# Designing a minibinder against a phosphocarrier protein

The target is the phosphocarrier protein from Bacillales.

Target sequence: MMELTSPCKIPQKIDLTKVLRFVETADQFNSYIVIETNDTTINAKSVLGMCMLASGFINGPALLRTYGADADLALEQLKKLFAEGFGVDSEADQGH

Starting binder sequence: SLARRAWRRFVRAYLEGELEELVRREAEPDADFLEPYLAEAGVEDVESPREFYRENLEPAIEAVREFIEADLS

Predicted structure:
């Protein structure tokens, strides 16, 4: 089993679409995927936990951690989402 | 997707006046998922997931409610 970590910065202005995209992406992997903040661990595959994170209730320095057989692929994909603010923003938000 | 189905359950519960009960119920699977991970991976010095949700139930409800209300407006 691989265990990998990466520092991450929680994006500002995370809306529902971004929350769902993040959770859907995390669900594609078999690894445990967690976000650790302030001695708290959030299940990245949980809509409930990710809403708490996105609402700003949980903030501060964060660590993305993956553990499992596909942990390297999971970390790579989710790091990209963090860098892009949980999704592709180049196409104007909802395309209004 | 599993995430979108979960979201629809939260929205339905909000509309039926049952959001608090659903949030309380949904916290248990998260705790059940995280506890074996923390034990197997050797992650230490973190608050137990069950205790975290128990202590922060009201903030969890508010976070979900805020997203629901923004999405419906």
């Amino acid at each position: 089993m691989m265990e990998l970590t990466s520092p991450c910065k929680i994006p500002q202005k995370i809306d529902l679409t971004k929350v769902l995209r993040f959770v859907e992406t995390a669900d594609q992997f078999n690894s445990y995927i967690v976000i650790e903040t302030n001695d708290t661990t959030i299940n990245a595959k949980s809509v409930l936990g990710m809403c708490m994170l996105a609402s700003g209730f949980i903030n501060g320095p964060a660590l993305l951690r993956t553990y499992g057989a596909d942990a390297d692929l999971a970390l790579e994909q989710l790091k990209k989402l963090f860098a892009e603010g949980f999704g592709v923003d180049s196409e104007a938000d909802q395309g209004h | 997707s599993l995430a979108r189905r979960a979201w629809r359950r939260f929205v339905r519960a909000y509309l039926e006046g049952e959001l608090e009960e659903l949030v309380r119920r949904e916290a248990e699977p998260d705790a059940d998922f995280l506890e074996p991970y923390l034990a197997e991976a050797g992650v230490e010095d973190v608050e137990s997931p069950r205790e975290f949700y128990r202590e922060n139930l009201e903030p969890a409800i508010e976070a979900v409610r805020e997203f629901i209300e923004a999405d419906l407006s």

Every structure and binding effect described here is a computed prediction, untested by experiment.

## Helix 2 and the neighbouring aromatic residues

Is the P36E+A41R candidate predicted to bind worse than the starting design?

Result: No, it is predicted to bind better. On binder helix 2, Ala41 only grazes target Glu3. Arg41 forms salt bridges with target Glu3 and Glu36 and rests against Arg65 and Tyr67, where the acidic partners may offset repulsion between the arginines. Binder position 36 brushes target Tyr32 as either proline or glutamate. Neither mutation is tested alone, and both are carried forward into the parent sequence, the best design so far, on which each candidate is built.

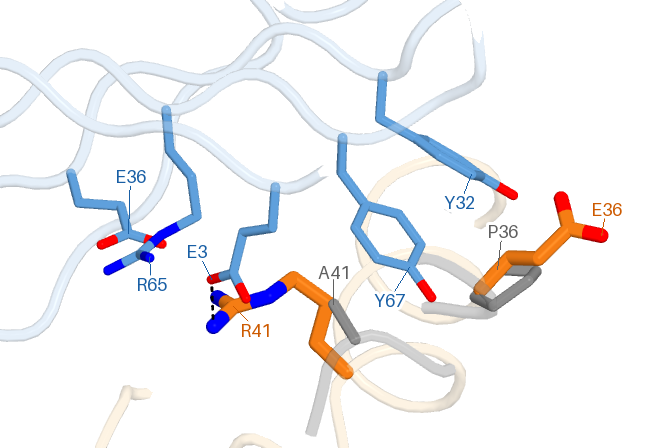
P36E+A41R, with old side chains in gray, new ones in orange, and target Glu3, Tyr32, Glu36, Arg65 and Tyr67 in blue. Throughout, dashed lines are the polar contacts of just the one model drawn; some don't hold up in repeat predictions, and the text doesn't count them.

How would you summarise the effect of F10K+F52N?

Result: Greatly reduced predicted binding, so the parent sequence stays. Binder Phe52 lies against target Thr40, Met52 and Phe57, while Phe10 skims target Leu48. The candidate cannot be placed reliably on the target. Putting polar groups beside these largely hydrophobic partners is a plausible cause, though either mutation could be responsible.

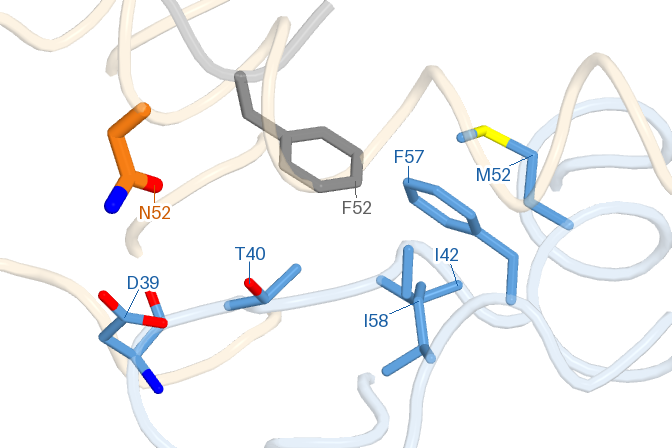
F52N laid onto the parent's pose, near target Thr40, Met52, Phe57 and Ile58.

What change in binding is expected from W7I+R41Y?

Result: None, or nearly so, and neither mutation is kept. Binder Trp7 contacts target Leu16 and Val47; isoleucine keeps Val47 and meets Val19 and Leu20. Binder Tyr41 replaces the salt bridges with hydrogen bonds to target Glu3 and Arg65. Both sites seem to accept alternatives that preserve their hydrophobic or polar character.

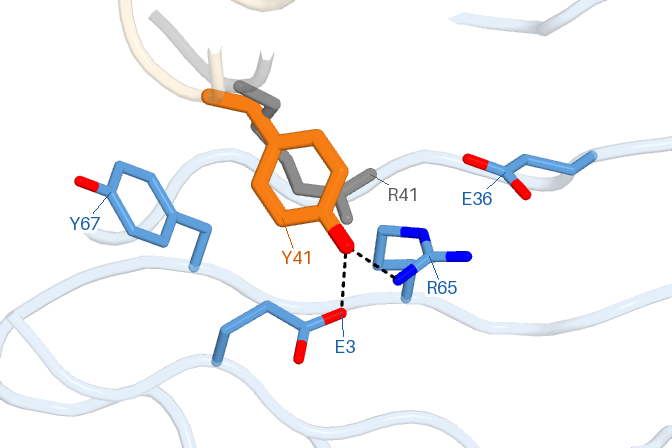
R41Y beside target Glu3, Glu36, Arg65 and Tyr67.

Does F10V+Y53D bring stronger predicted binding than the parent sequence?

Result: No, modelled binding weakens sharply, and the pair is dropped. Binder Val10 settles against target Leu48, but Asp53 loses the tyrosine's contacts with target Leu48 and Met52 and only grazes Asp39. The binder moves, breaking the salt bridge from its Arg4 to target Glu24. A short, charged side chain probably substitutes poorly for a ring on this hydrophobic surface.

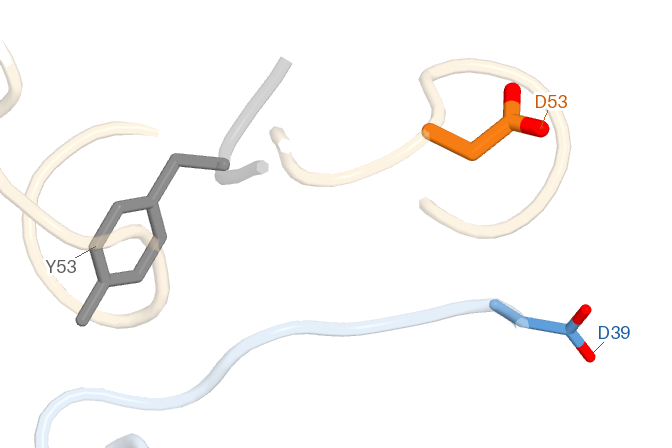
Y53D near target Asp39, with the old binder laid onto the new pose.

If the binder carried F33A+V46S, would its predicted binding get stronger?

Result: No, it is expected to stay about the same, and the parent sequence stands. Binder Phe33 leans on target Tyr32 and Asn43, which alanine scarcely reaches. Binder loop position 46 has no lasting partner before or after. The ring at position 33 therefore appears dispensable, despite sitting in the interface.

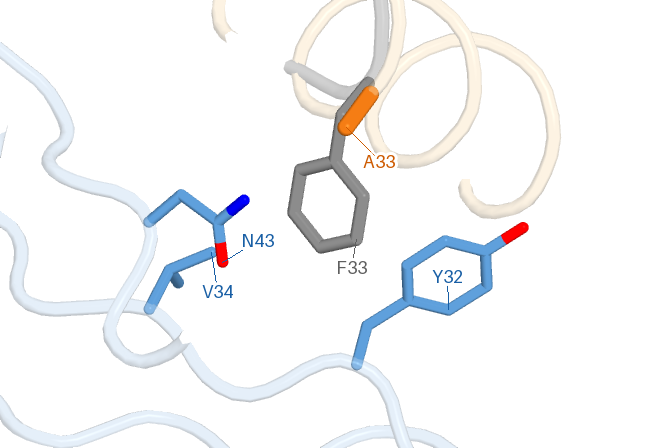
F33A beside target Tyr32, Val34 and Asn43.

Is E36R+Y37W predicted to bind worse than the parent sequence?

Result: Yes, the prediction is far worse, and the candidate is discarded. Binder Tyr37 fits against target Tyr32 and Val34 and hydrogen-bonds to target Glu36, whereas tryptophan merely brushes Thr40. Binder position 36 trades a light touch on target Tyr32 for a positive charge near target Arg65. The binder repositions, and its Asp30 loses hydrogen bonds to target Asn43 and Ser46. Bulk, repulsion or both may be responsible.

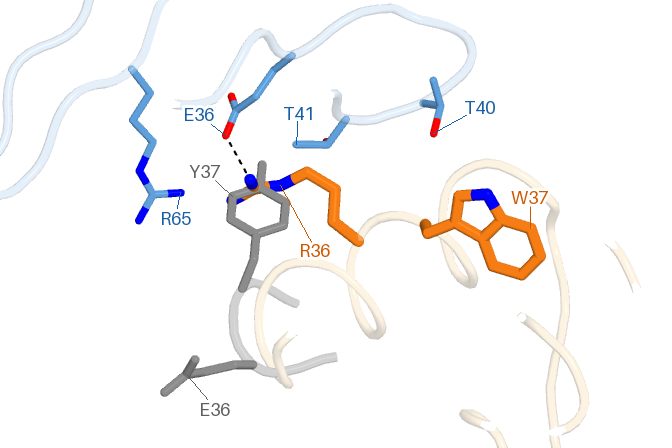
E36R+Y37W near target Glu36, Thr40, Thr41 and Arg65, with the old binder laid onto the new pose.

What, in brief, does D45N+Y53T do?

Result: It reduces predicted binding and is not kept. Binder position 45 makes no stable contact in either form, while Thr53 gives up the tyrosine's hold on target Leu48 and Met52. Together with the aspartate candidate, this suggests that position 53 needs a large side chain to reach that surface.

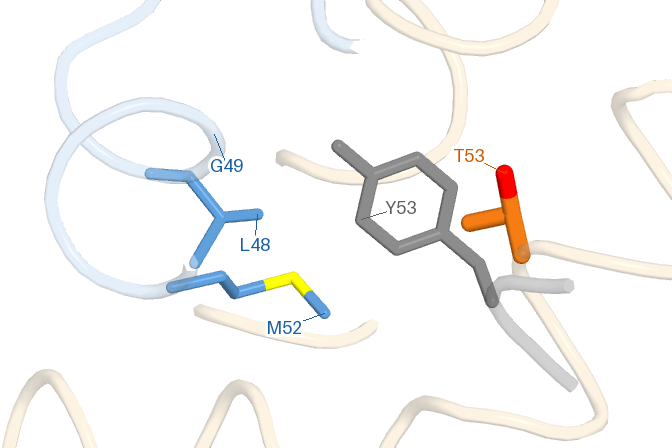
Y53T with target Leu48, Gly49 and Met52.

## The polar contacts of helices 1 and 2

Which word describes the predicted binding change from F33M+R41A?

Result: Negligible, so the parent sequence remains. Binder Met33 keeps the contact with target Tyr32 but not Asn43. Ala41 loses the salt bridges yet touches target Tyr67, while binder Tyr37 gains a hydrogen bond to target Glu3 and contact with Tyr67. That may compensate, and it cautions against crediting the earlier gain to Arg41 alone.

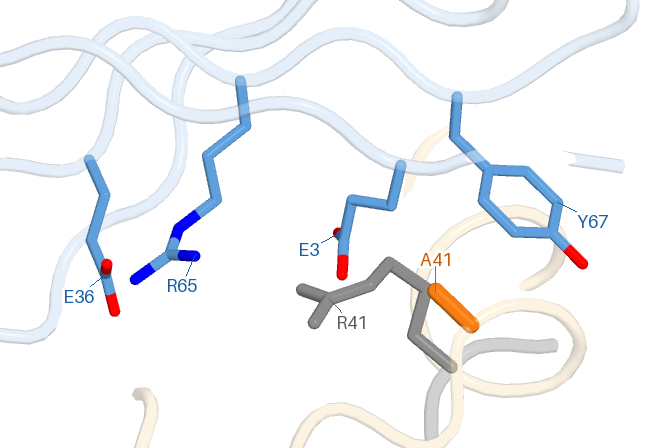
R41A beside target Glu3, Glu36, Arg65 and Tyr67.

Does D30Q+F33Y strengthen predicted binding?

Result: No, the prediction roughly matches the parent sequence, which is retained. Binder Gln30 preserves the aspartate's hydrogen bonds to target Asn43 and Ser46, suggesting that a charge is unnecessary here. Binder Tyr33 keeps the ring contacts and adds a hydrogen bond to the backbone of target Ile33, without evident benefit.

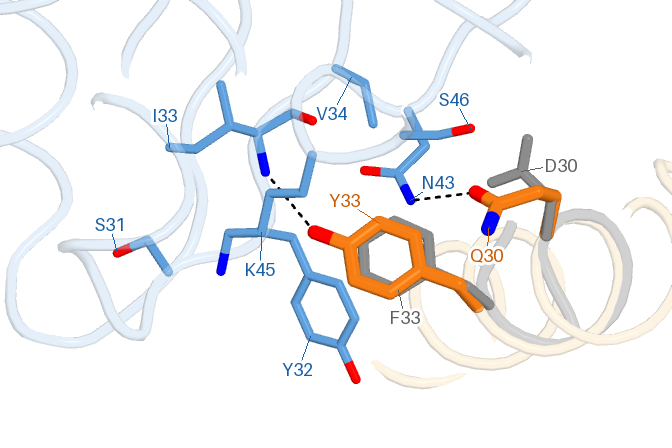
D30Q+F33Y among target Tyr32, Ile33, Asn43 and Ser46.

If the binder carried R4A+E47M, would it be expected to bind more tightly?

Result: No, predicted binding stays about level, and neither mutation is adopted. Binder Ala4 loses the arginine's salt bridge to target Glu24 and its contact with Leu20. Binder Met47 removes a negative charge near target Asp39. A loss and a gain may cancel, or both may be small.

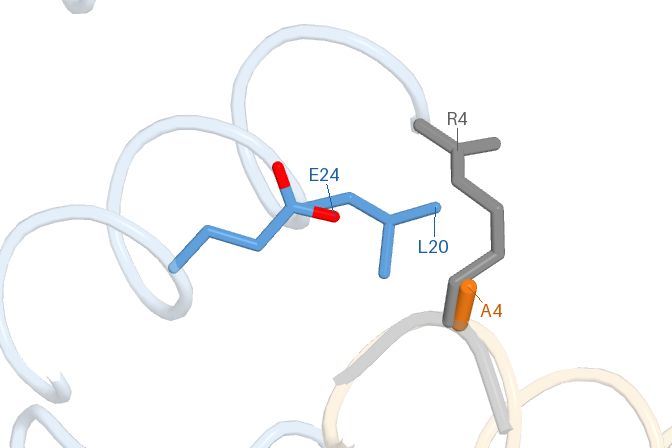
R4A beside target Leu20 and Glu24.

Is R41A+V46K predicted to bind worse than the parent sequence?

Result: No, the predictions are comparable, and the parent sequence stays. Binder Ala41 again gives up its salt bridges while touching target Tyr67. Binder Lys46 now reaches from the loop to pair with target Glu36, where valine had no steady partner. One positive group may be standing in for another.

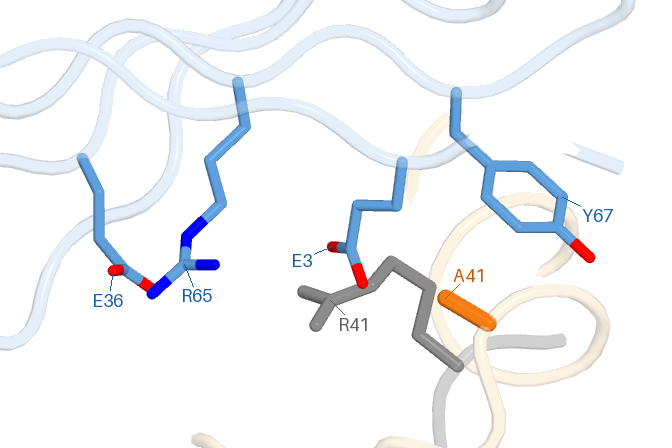
R41A with target Glu3, Glu36, Arg65 and Tyr67.

How would you sum up the effect of L2R+W7F?

Result: Enhanced predicted binding, and this candidate becomes the parent sequence. On binder helix 1, Leu2 hardly reaches target Asp27, whereas Arg2 forms a salt bridge with it. Binder Phe7 maintains the tryptophan's contacts with target Leu16 and Val47 using a smaller ring. The new charge pair is an appealing explanation, but the two mutations are not tested separately.

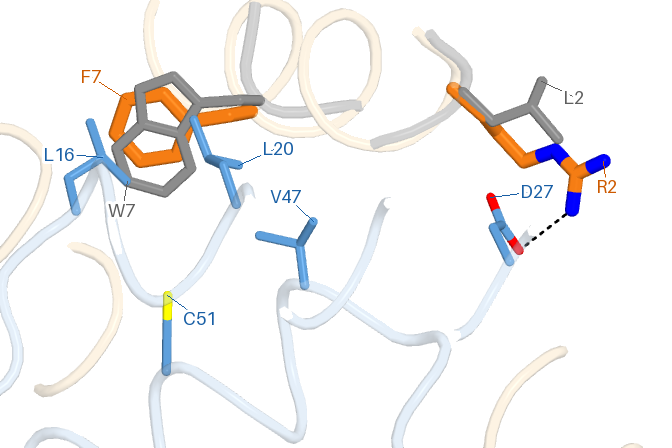
L2R+W7F with target Leu16, Leu20, Asp27, Val47 and Cys51.

## Along helices 2 and 3

What binding change is predicted for F33V+L38Y?

Result: None to speak of, so the pair is left behind. Binder Val33 still meets target Tyr32 but not Asn43. Binder Tyr38 hydrogen-bonds to target Thr41, where leucine had no regular contact. Hydrogen bonds from binder Asp30 to target Asn43 and binder Tyr37 to target Arg65 disappear, perhaps offsetting that gain.

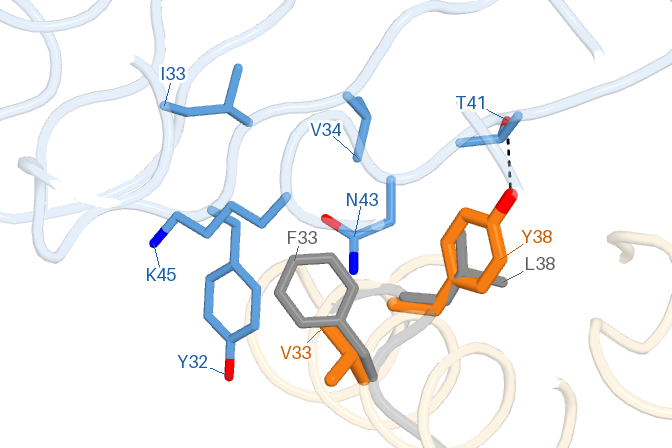
F33V+L38Y near target Tyr32, Val34, Thr41 and Asn43.

Does Y37I+R41A bring about stronger predicted binding?

Result: No, predicted binding weakens greatly, and the candidate is rejected. In the parent, binder Tyr37 nestles against target Tyr32, Val34 and Arg65 and hydrogen-bonds to target Glu36 and Arg65, while binder Arg41 supplies salt bridges. No dependable arrangement emerges for the candidate. Since R41A is tolerated in two earlier candidates, suspicion falls on isoleucine, which has neither ring nor hydroxyl.

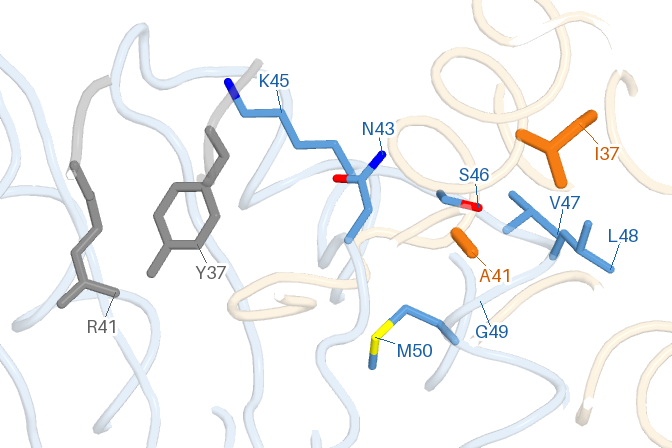
Y37I+R41A laid onto the parent's pose, with target Asn43, Lys45, Ser46, Val47 and Leu48.

With F33V+D71Y, would predicted binding get stronger?

Result: No, it is expected to stay much the same, and the parent sequence holds. Binder Val33 again retains target Tyr32 and releases Asn43. Near the end of binder helix 3, Tyr71 touches target Leu16 just as aspartate does, so the larger side chain finds no new partner.

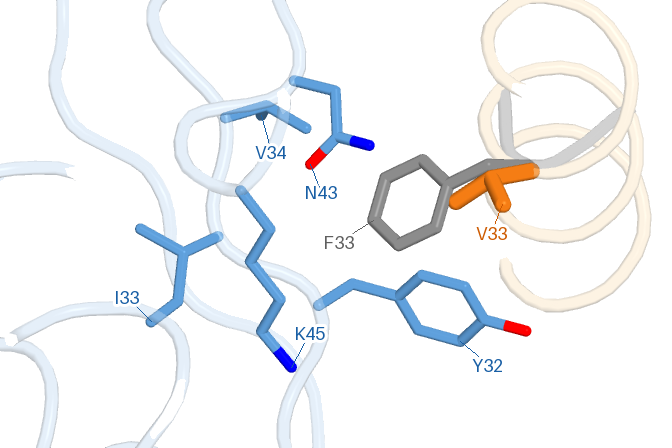
F33V beside target Tyr32, Ile33, Val34 and Asn43.

Is A39R+E55R predicted to bind worse than the parent sequence?

Result: No, their predicted binding is similar, and the mutations are not retained. Neither binder position engages the target consistently, before or after. Added positive charge seems to achieve little without a partner.

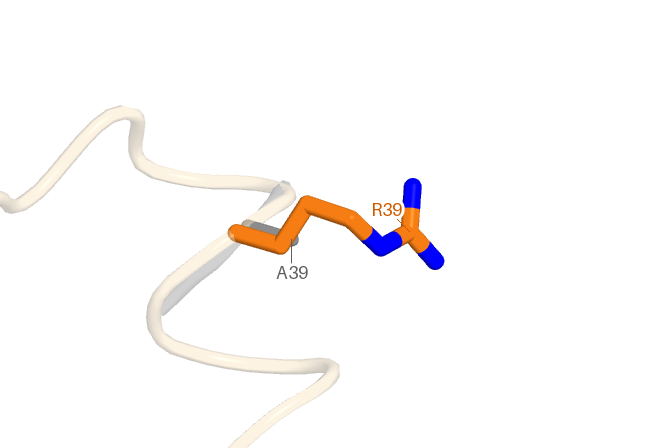
A39R, with no target residue close enough to be drawn.

What is the overall consequence of N56I+A60E?

Result: Much weaker predicted binding, so the parent sequence stays. On binder helix 3, Asn56 rests on target Phe57, a contact isoleucine loses. Binder Ala60 sits against target Met52, and glutamate brings bulk and charge against both Met52 and Leu48. The binder changes position, and its Asp30 loses its hydrogen bonds to the target. Burying an acid among hydrophobic residues is probably costly, although N56I may contribute.

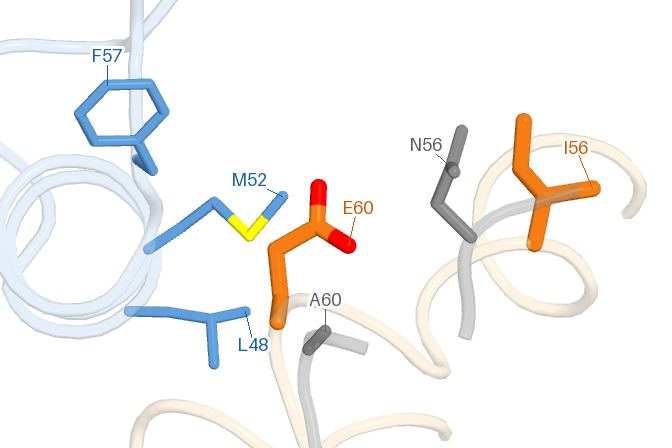
N56I+A60E near target Leu48, Met52 and Phe57, with the old binder laid onto the new pose.

Does Y37F+V64I give stronger predicted binding than the parent sequence?

Result: No, predicted binding falls steeply, and the pair is dropped. The candidate has no trustworthy placement, so its contacts cannot explain the result. Phenylalanine lacks the hydroxyl that lets binder Tyr37 hydrogen-bond to target Glu36 and Arg65, which may matter. However, binder Val64 lightly touches target Leu48 and Cys51, and isoleucine could crowd that site.

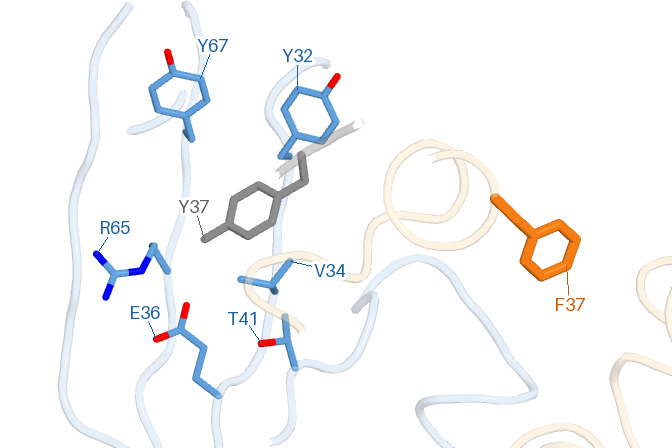
Y37F laid onto the parent's pose, near target Tyr32, Val34, Glu36 and Arg65.

## The whole interface

The best design carries L2R+W7F+P36E+A41R. Its interface is modelled with confidence, and it is predicted to bind far better than the starting design.

Final sequence: SRARRAFRRFVRAYLEGELEELVRREAEPDADFLEEYLAERGVEDVESPREFYRENLEPAIEAVREFIEADLS

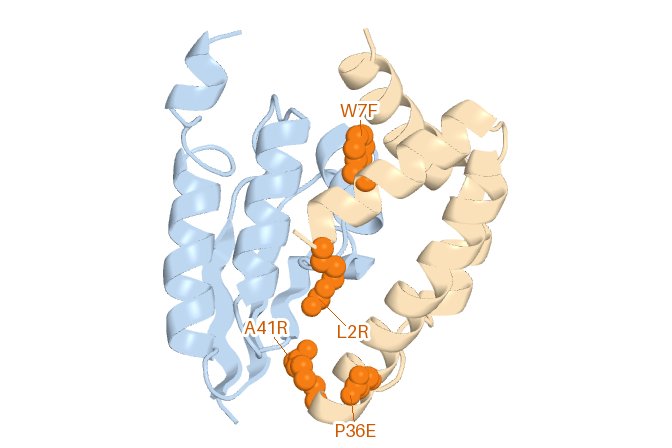
The final complex, with the target in pale blue, the binder in pale orange, and side chains that differ from the start as orange spheres.

What does this target want from a binder? Because the mutations come in pairs, preferences at single positions remain inferences.

Against the target's strands, the predictions favor tyrosine at binder position 37, with its ring on target Tyr32 and Val34 and its hydroxyl available to Glu36 and Arg65. Binder position 30 suits a hydrogen-bonding side chain, aspartate or glutamine, facing target Asn43 and Ser46. Binder Glu36 and Arg41 help as a pair, though the arginine is replaceable, and position 33 is permissive.

Against target Leu48, Met52 and Phe57, the predictions favor aromatic residues at binder positions 52 and 53, alongside Asn56 and a small, nonpolar Ala60. On helix 1, they favor Arg2 opposite target Asp27 together with a hydrophobic residue at position 7. Binder Phe67 also covers the patch around target Leu16 and Val19, but is never varied.

The predictions argue against replacing binder Tyr37, putting short polar residues at positions 52 or 53, or bringing charge against the target's hydrophobic surface.